This site asks a binder to cover leucines and aromatic rings on neighboring helices while accommodating the acidic and basic side chains around them. The target is an HPt domain-containing protein from Candidatus Competibacteraceae, and the starting design is an 80-residue minibinder. Every structure and outcome here is a computed prediction, untested by experiment.

Target sequence: MGTTPALLNTETALAACRGDPVLAYTLIEQYRTHLPAEQAELVKALAATPPDWETIRKQVHRLQSGSAYLGIERIESAARTLEMALLAHPPTALLMGAWQALERAFDEFLAVPGEDWERRLGVVNRPTGGAVP

Starting binder: DDDDDESDEEREELIEILINFFAAFFGDDAAEKLAEFIPSGDDDPEEYLKILFKQDDDEGKRAYNVAKNLYELLKRRLAQ

Predicted complex (target, then binder):
């Protein structure tokens, strides 16, 4: 029983796509390709004077939902944590800590090459000839 | 009749999957716009999608790009 949320829960992603691994991979790649634009908007809102916390809250709420939909559990968890912190109105240091956890979750996810997502989801679109176990 | 029901169900399921994905990043209002567009079909989906999703702000540009890709995915899958 793991206590760390999954980088990608492949069972959840496949279930969202009715067991179709090519569709799941395609949506994971759309998520991956789109995520930097979400990140840039969040950074822009944080850099505002004062920070635009309401925009951030709305955006991480939707991010939490989308991440849960596809089984991207580390981003889901970090987004939920930041949203809950924003609703509790904590000291700025706690908000920045939650923000940094979300940034780390983004970095972890974006660091995985697309071919690794393809393999994790069980997409078979290149014959390997049994050369790779 | 049987074939029509299965094809309609598969199409509706695919549309639902794509709309739910889109809603996750752009909200329910944006997803409703996309959902209304998909069933009606369009002579020029890119021009219509640019009208649906404003090109004068960053969110609209992001929504347009994702919506275009999802529409193309849907069309490719339904052509099979």
């Amino acid at each position: 029983m793991g206590t760390t949320p999954a980088l990608l829960n492949t069972e959840t992603a496949l279930a969202a796509c009715r067991g179709d691994p090519v569709l799941a991979y395609t949506l994971i790649e759309q998520y991956r390709t789109h995520l930097p634009a979400e990140q840039a908007e969040l950074v822009k809102a944080l850099a505002a004077t004062p920070p635009d916390w309401e925009t951030i809250r709305k955006q991480v709420h939707r991010l939490q939902s989308g991440s849960a939909y596809l089984g991207i559990e580390r981003i889901e968890s970090a987004a939920r944590t930041l949203e809950m912190a924003l609703l509790a109105h904590p000291p700025t240091a706690l908000l920045m800590g939650a923000w940094q956890a979300l940034e780390r979750a983004f970095d972890e996810f974006l660091a995985v090459p697309g071919e690794d997502w393809e393999r994790r989801l069980g997409v078979v679109n290149r014959p390997t000839g049994g050369a790779v176990p | 009749d049987d074939d029509d029901d299965e094809s309609d169900e598969e199409r509706e399921e695919l549309i639902e999957i794509l709309i739910n994905f889109f809603a996750a990043f752009f909200g329910d209002d944006a997803a409703e716009k996309l959902a209304e567009f998909i069933p009606s079909g369009d002579d020029d989906p890119e021009e219509y999608l640019k009208i649906l999703f404003k090109q004068d702000d960053d969110e609209g540009k992001r929504a347009y790009n994702v919506a275009k890709n999802l529409y193309e995915l849907l069309k490719r899958r339904l052509a099979q």

Binder helix 1 lays nonpolar side chains against target L23, L27, Y31, Y69 and L70. Helix 4 runs past target Q30 and H34, with salt bridges at both ends. Each candidate makes one substitution in the baseline, the best design so far.

## Candidate 1: E13K

Binder E13, in helix 1, forms a salt bridge with target R18. In short, E13K likely leaves binding about the same, and it is not kept. The lysine rests against R18 despite their like charges, which suggests that the bridge contributes little.

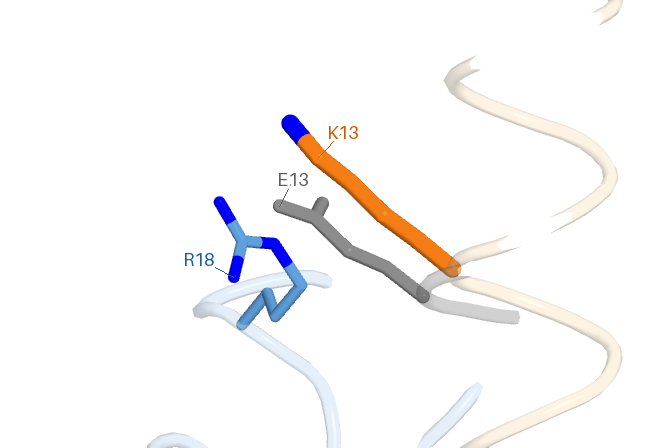
E13K beside target R18, with the old side chain gray, the new one orange and target residues blue. These views use one predicted model apiece and draw its polar contacts as dashes; the description keeps to bonds found in a majority of the models.

## Candidate 2: L18Y

Binder L18, in helix 1, only grazes target L23 and L27. The prediction places L18Y roughly level with the baseline, which stands. Tyrosine sits more fully against both leucines, but the added contact brings no evident benefit.

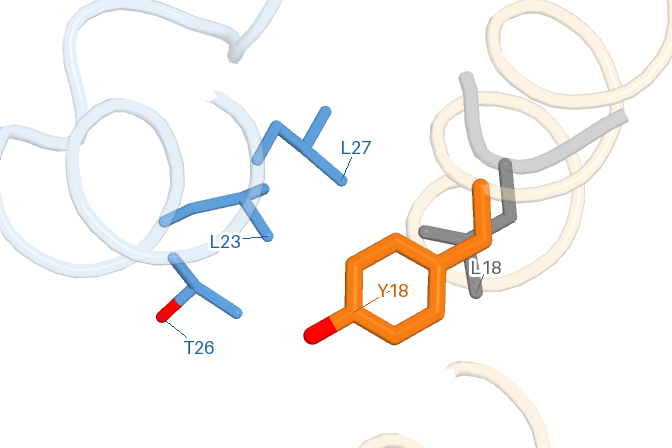
L18Y with target L23, T26 and L27.

## Candidate 3: R62Q

Binder R62, in helix 4, lies against target H34 and A37 and pairs with E41. The R62Q substitution seems to do little to predicted binding and is set aside. Glutamine retains only the H34 contact, so the salt bridge appears dispensable in this baseline.

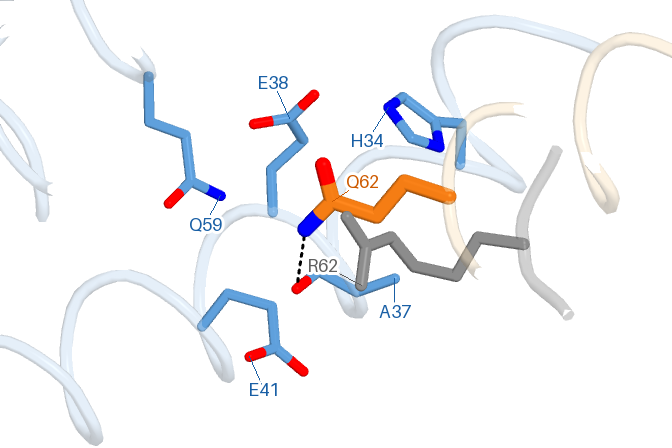
R62Q with target H34, A37, E38, E41 and Q59.

## Candidate 4: I17H

Binder I17, in helix 1, nestles against target C17 and L23, and its backbone hydrogen-bonds to target Y69. Introduce I17H and modelled binding declines sharply, so isoleucine stays. Histidine touches target C17, R18 and L23 and hydrogen-bonds to the backbone of A16, but the Y69 bond is gone. A polar ring probably fits poorly where a compact aliphatic group sits.

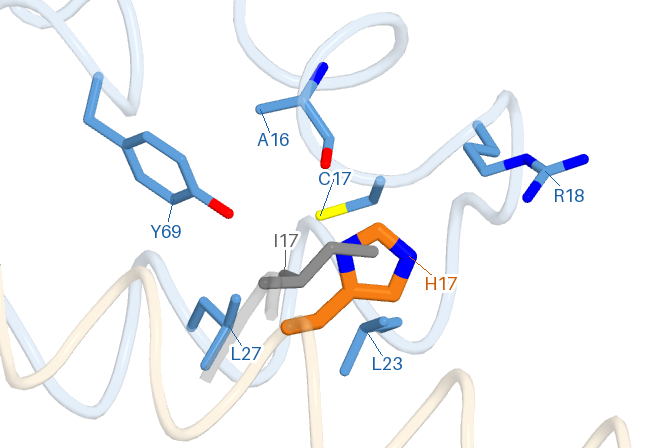
I17H among target A16, C17, R18, L23 and Y69.

## Candidate 5: I17F

I17F puts a larger, nonpolar ring in place of the same isoleucine beside target C17, L23 and Y69. It greatly weakens predicted affinity and is dropped. Phenylalanine meets target A16, L27, Y69 and L70, giving up C17, L23 and the backbone hydrogen bond. Since both rings fare badly, shape likely matters here beyond polarity.

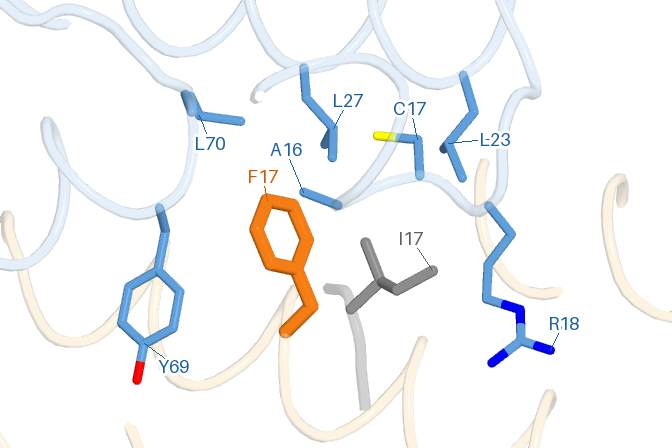
I17F among target A16, C17, L23, L27, Y69 and L70.

## Candidate 6: V66M

Binder V66, in helix 4, contacts target H34. When binding is computed for V66M, the result is a gain, and this becomes the baseline. Methionine still contacts H34, while binder A24 gains contact with target S65 and the backbone of binder F26 hydrogen-bonds to target R62. The longer, flexible side chain may let helix 1 settle more favorably.

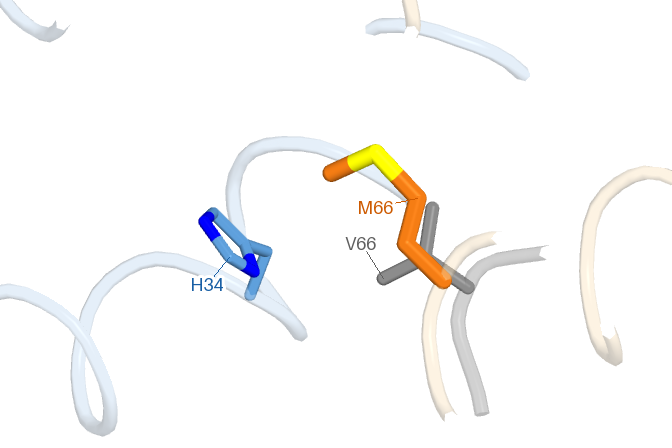
V66M beside target H34.

## Candidate 7: F21V

Binder F21, in helix 1, is surrounded by target L27, Q30, Y31, Y69 and L70. The verdict on F21V is likely much worse binding, so phenylalanine remains. Valine reaches only L27 and Y69, and binder I17 loses its contact with target L23 and its bond to Y69. The small side chain probably leaves a hollow and unsettles its neighbors.

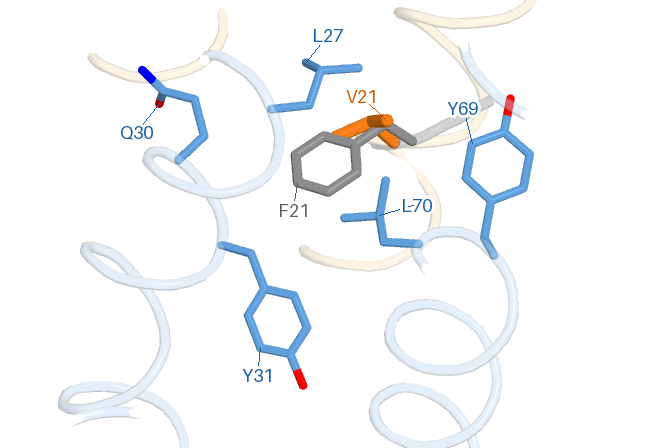
F21V with target L27, Q30, Y31, Y69 and L70.

## Candidate 8: E59V

Binder E59, in helix 4, makes a salt bridge with target R62. Modelling puts E59V about even with the baseline, and it is not adopted. Valine loses the bridge and merely brushes target E41, suggesting another charge pair of modest value.

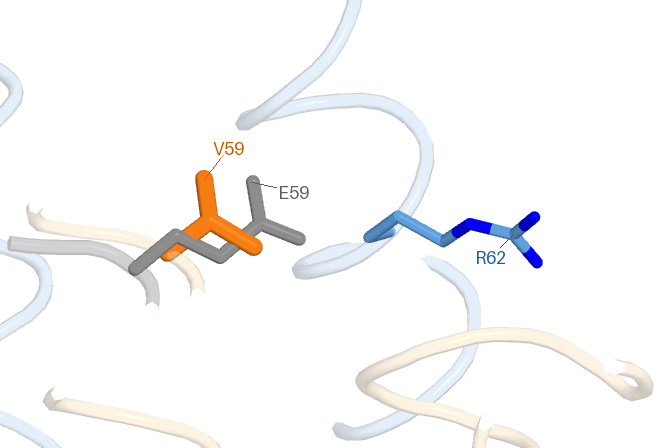
E59V near target R62.

## Candidate 9: E16D

Binder E16, in helix 1, has only marginal contact with target R18. E16D appears to make no real difference to predicted binding, and the baseline holds. The shorter aspartate has no consistent target contact, as might be expected at the edge of an interface.

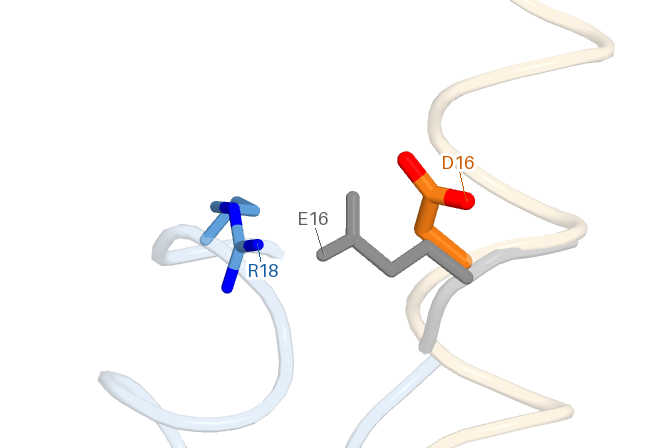
E16D near target R18.

## Candidate 10: I17V

Binder I17 contacts target C17 and L23 and bonds through its backbone to Y69. Shorten it with I17V and expected binding hardly shifts, so the baseline is unchanged. Valine preserves all of these interactions. Set beside the two rings, it suggests that this position suits a compact, branched aliphatic side chain.

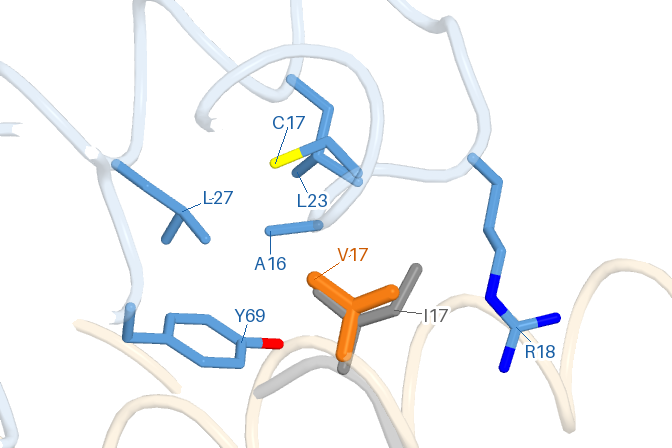
I17V among target A16, C17, R18, L23 and Y69.

## Candidate 11: R62S

In the current baseline, binder R62 lies along target H34, A37 and E38 and forms salt bridges with E38 and E41. R62S lowers predicted affinity and is not kept. Serine scarcely reaches H34 and A37, and the A24 and F26 contacts that the binder gained with V66M disappear. Reach may matter more than charge, since glutamine is tolerated, although that comparison uses the earlier baseline.

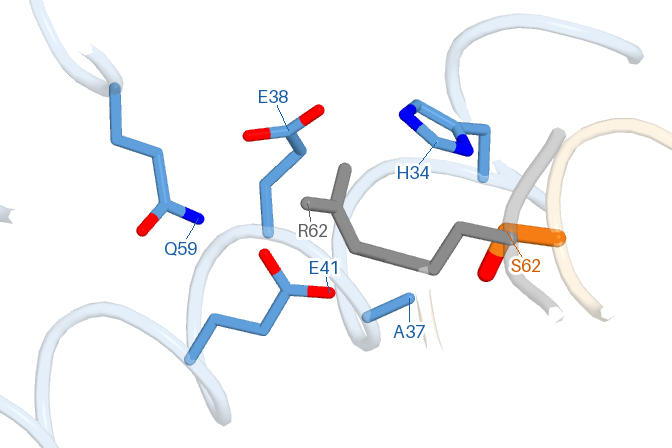
R62S with target H34, A37, E38, E41 and Q59.

## Candidate 12: G27L

Binder G27, in the loop after helix 1, lightly touches target R62. Computed binding for G27L shows a loss against the baseline, so glycine stays. Leucine adds no substantial contact, and the backbone of binder F26 loses its bond to target R62. The turn may need glycine's conformational freedom, as E59V loses the same bond without a clear cost.

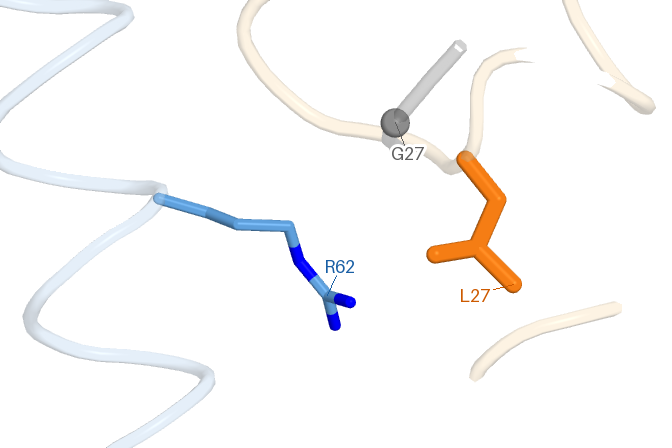
G27L near target R62.

## Candidate 13: R62H

R62H puts a ring in place of the binder arginine that spans target H34, A37, E38 and E41. Put briefly, binding is likely worse, and arginine is retained. Histidine touches H34 and A37 and hydrogen-bonds to E41, but makes no salt bridge. Binder F21 also loses target Y31, and binder F26 loses H34. A rigid ring may be a poor replacement for the flexible reach of arginine or glutamine.

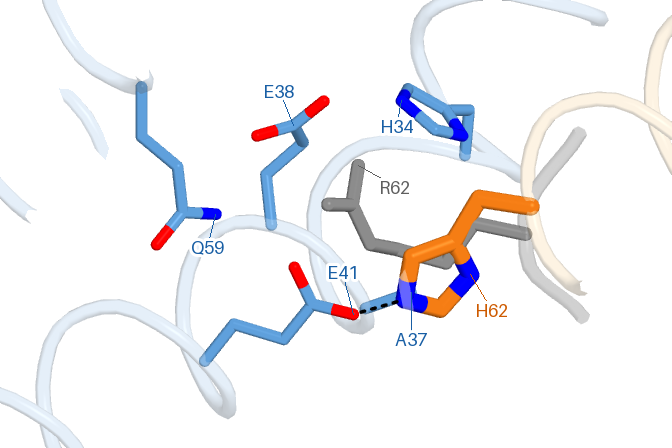
R62H with target H34, A37, E38, E41 and Q59.

## Candidate 14: M66Q

Binder M66 rests on target H34. The calculation ranks M66Q below the baseline, which keeps methionine. Glutamine holds the H34 contact and adds a hydrogen bond to target Q30, but that bond may not repay the cost of taking an amide out of water. Together with valine, this points to a preference for both length and nonpolar character.

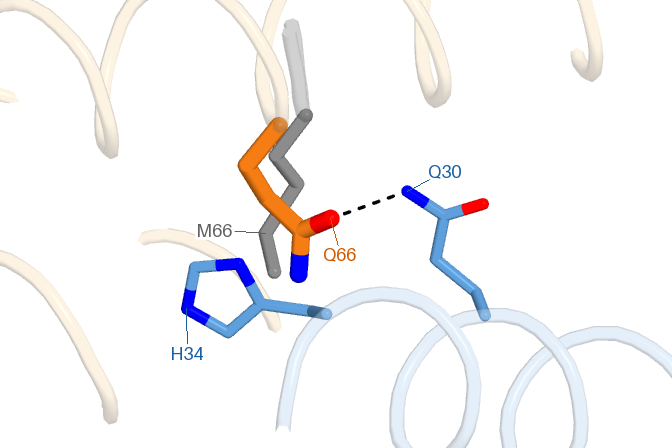
M66Q with target Q30 and H34.

## Candidate 15: F25L

Binder F25, near the end of helix 1, contacts target Y31, H34, E38 and G66. F25L seems to help predicted binding and joins V66M in the baseline. Leucine keeps only Y31 and H34, but the backbones of binder A24 and target G66 now share a hydrogen bond, and binder M66 reaches target Q30. The smaller side chain may let the helix sit closer.

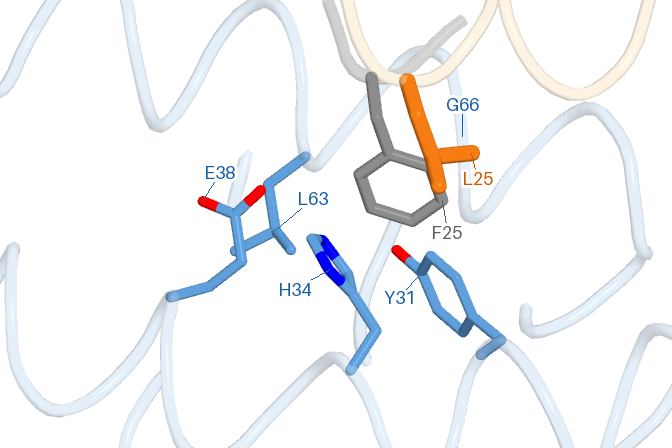
F25L with target Y31, H34, E38, L63 and G66.

## Candidate 16: D28P

Binder D28, at the start of helix 2, has no lasting contact with the target. Making D28P brings no appreciable shift in modelled binding, and it is not carried forward. Proline also stays clear of the target, and is plausibly tolerated because the first turn of a helix can accommodate it.

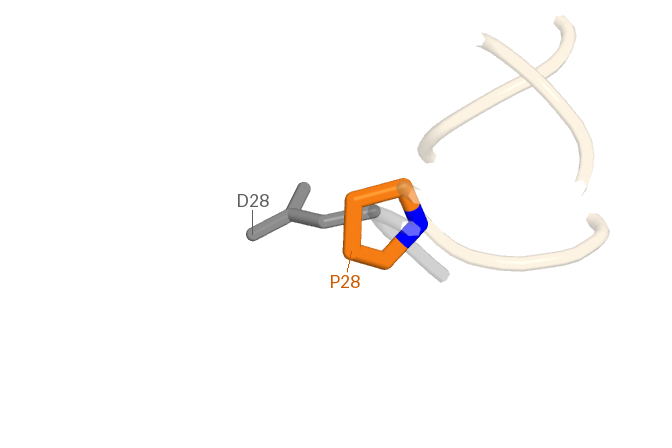
D28P, with no target residue near enough to draw.

## The resulting design

The best design carries V66M and F25L. Its predicted binding is far better than that of the starting design, and its interface is modelled with confidence.

Final binder: DDDDDESDEEREELIEILINFFAALFGDDAAEKLAEFIPSGDDDPEEYLKILFKQDDDEGKRAYNMAKNLYELLKRRLAQ

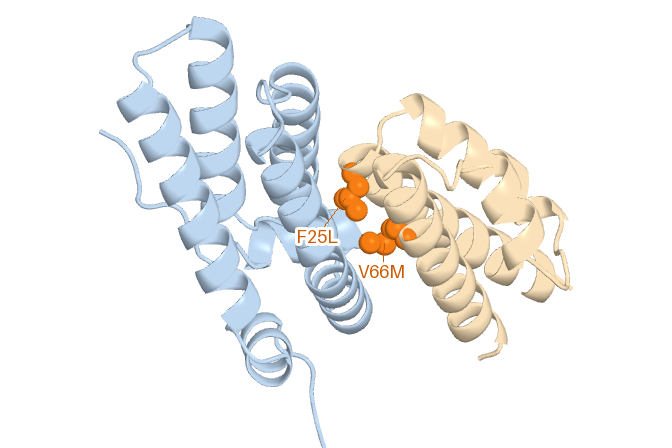
The final complex, with the target pale blue, the binder pale orange and the V66M and F25L side chains as orange spheres.

## What this target wants

The predictions favor a closely fitted nonpolar face on binder helix 1. Position 17 suits isoleucine or valine against target C17 and L23. Position 21 favors the large phenylalanine ring among target L27, Y31, Y69 and L70, whereas position 25 does better with leucine against target Y31 and H34. On helix 4, they favor methionine at binder position 66, over target H34, and a long, flexible polar residue at 62. Arginine serves there, and glutamine matches it in the starting design.

The substitutions to avoid, on these predictions, are rings at binder position 17, valine at 21, serine or histidine at 62, glutamine at 66 and leucine in place of the loop glycine at 27. Binder positions 13, 16, 18, 28 and 59 each tolerate the one substitution tried. Overall, the modelled site responds more to the fit of its central side chains than to individual salt bridges at its rim.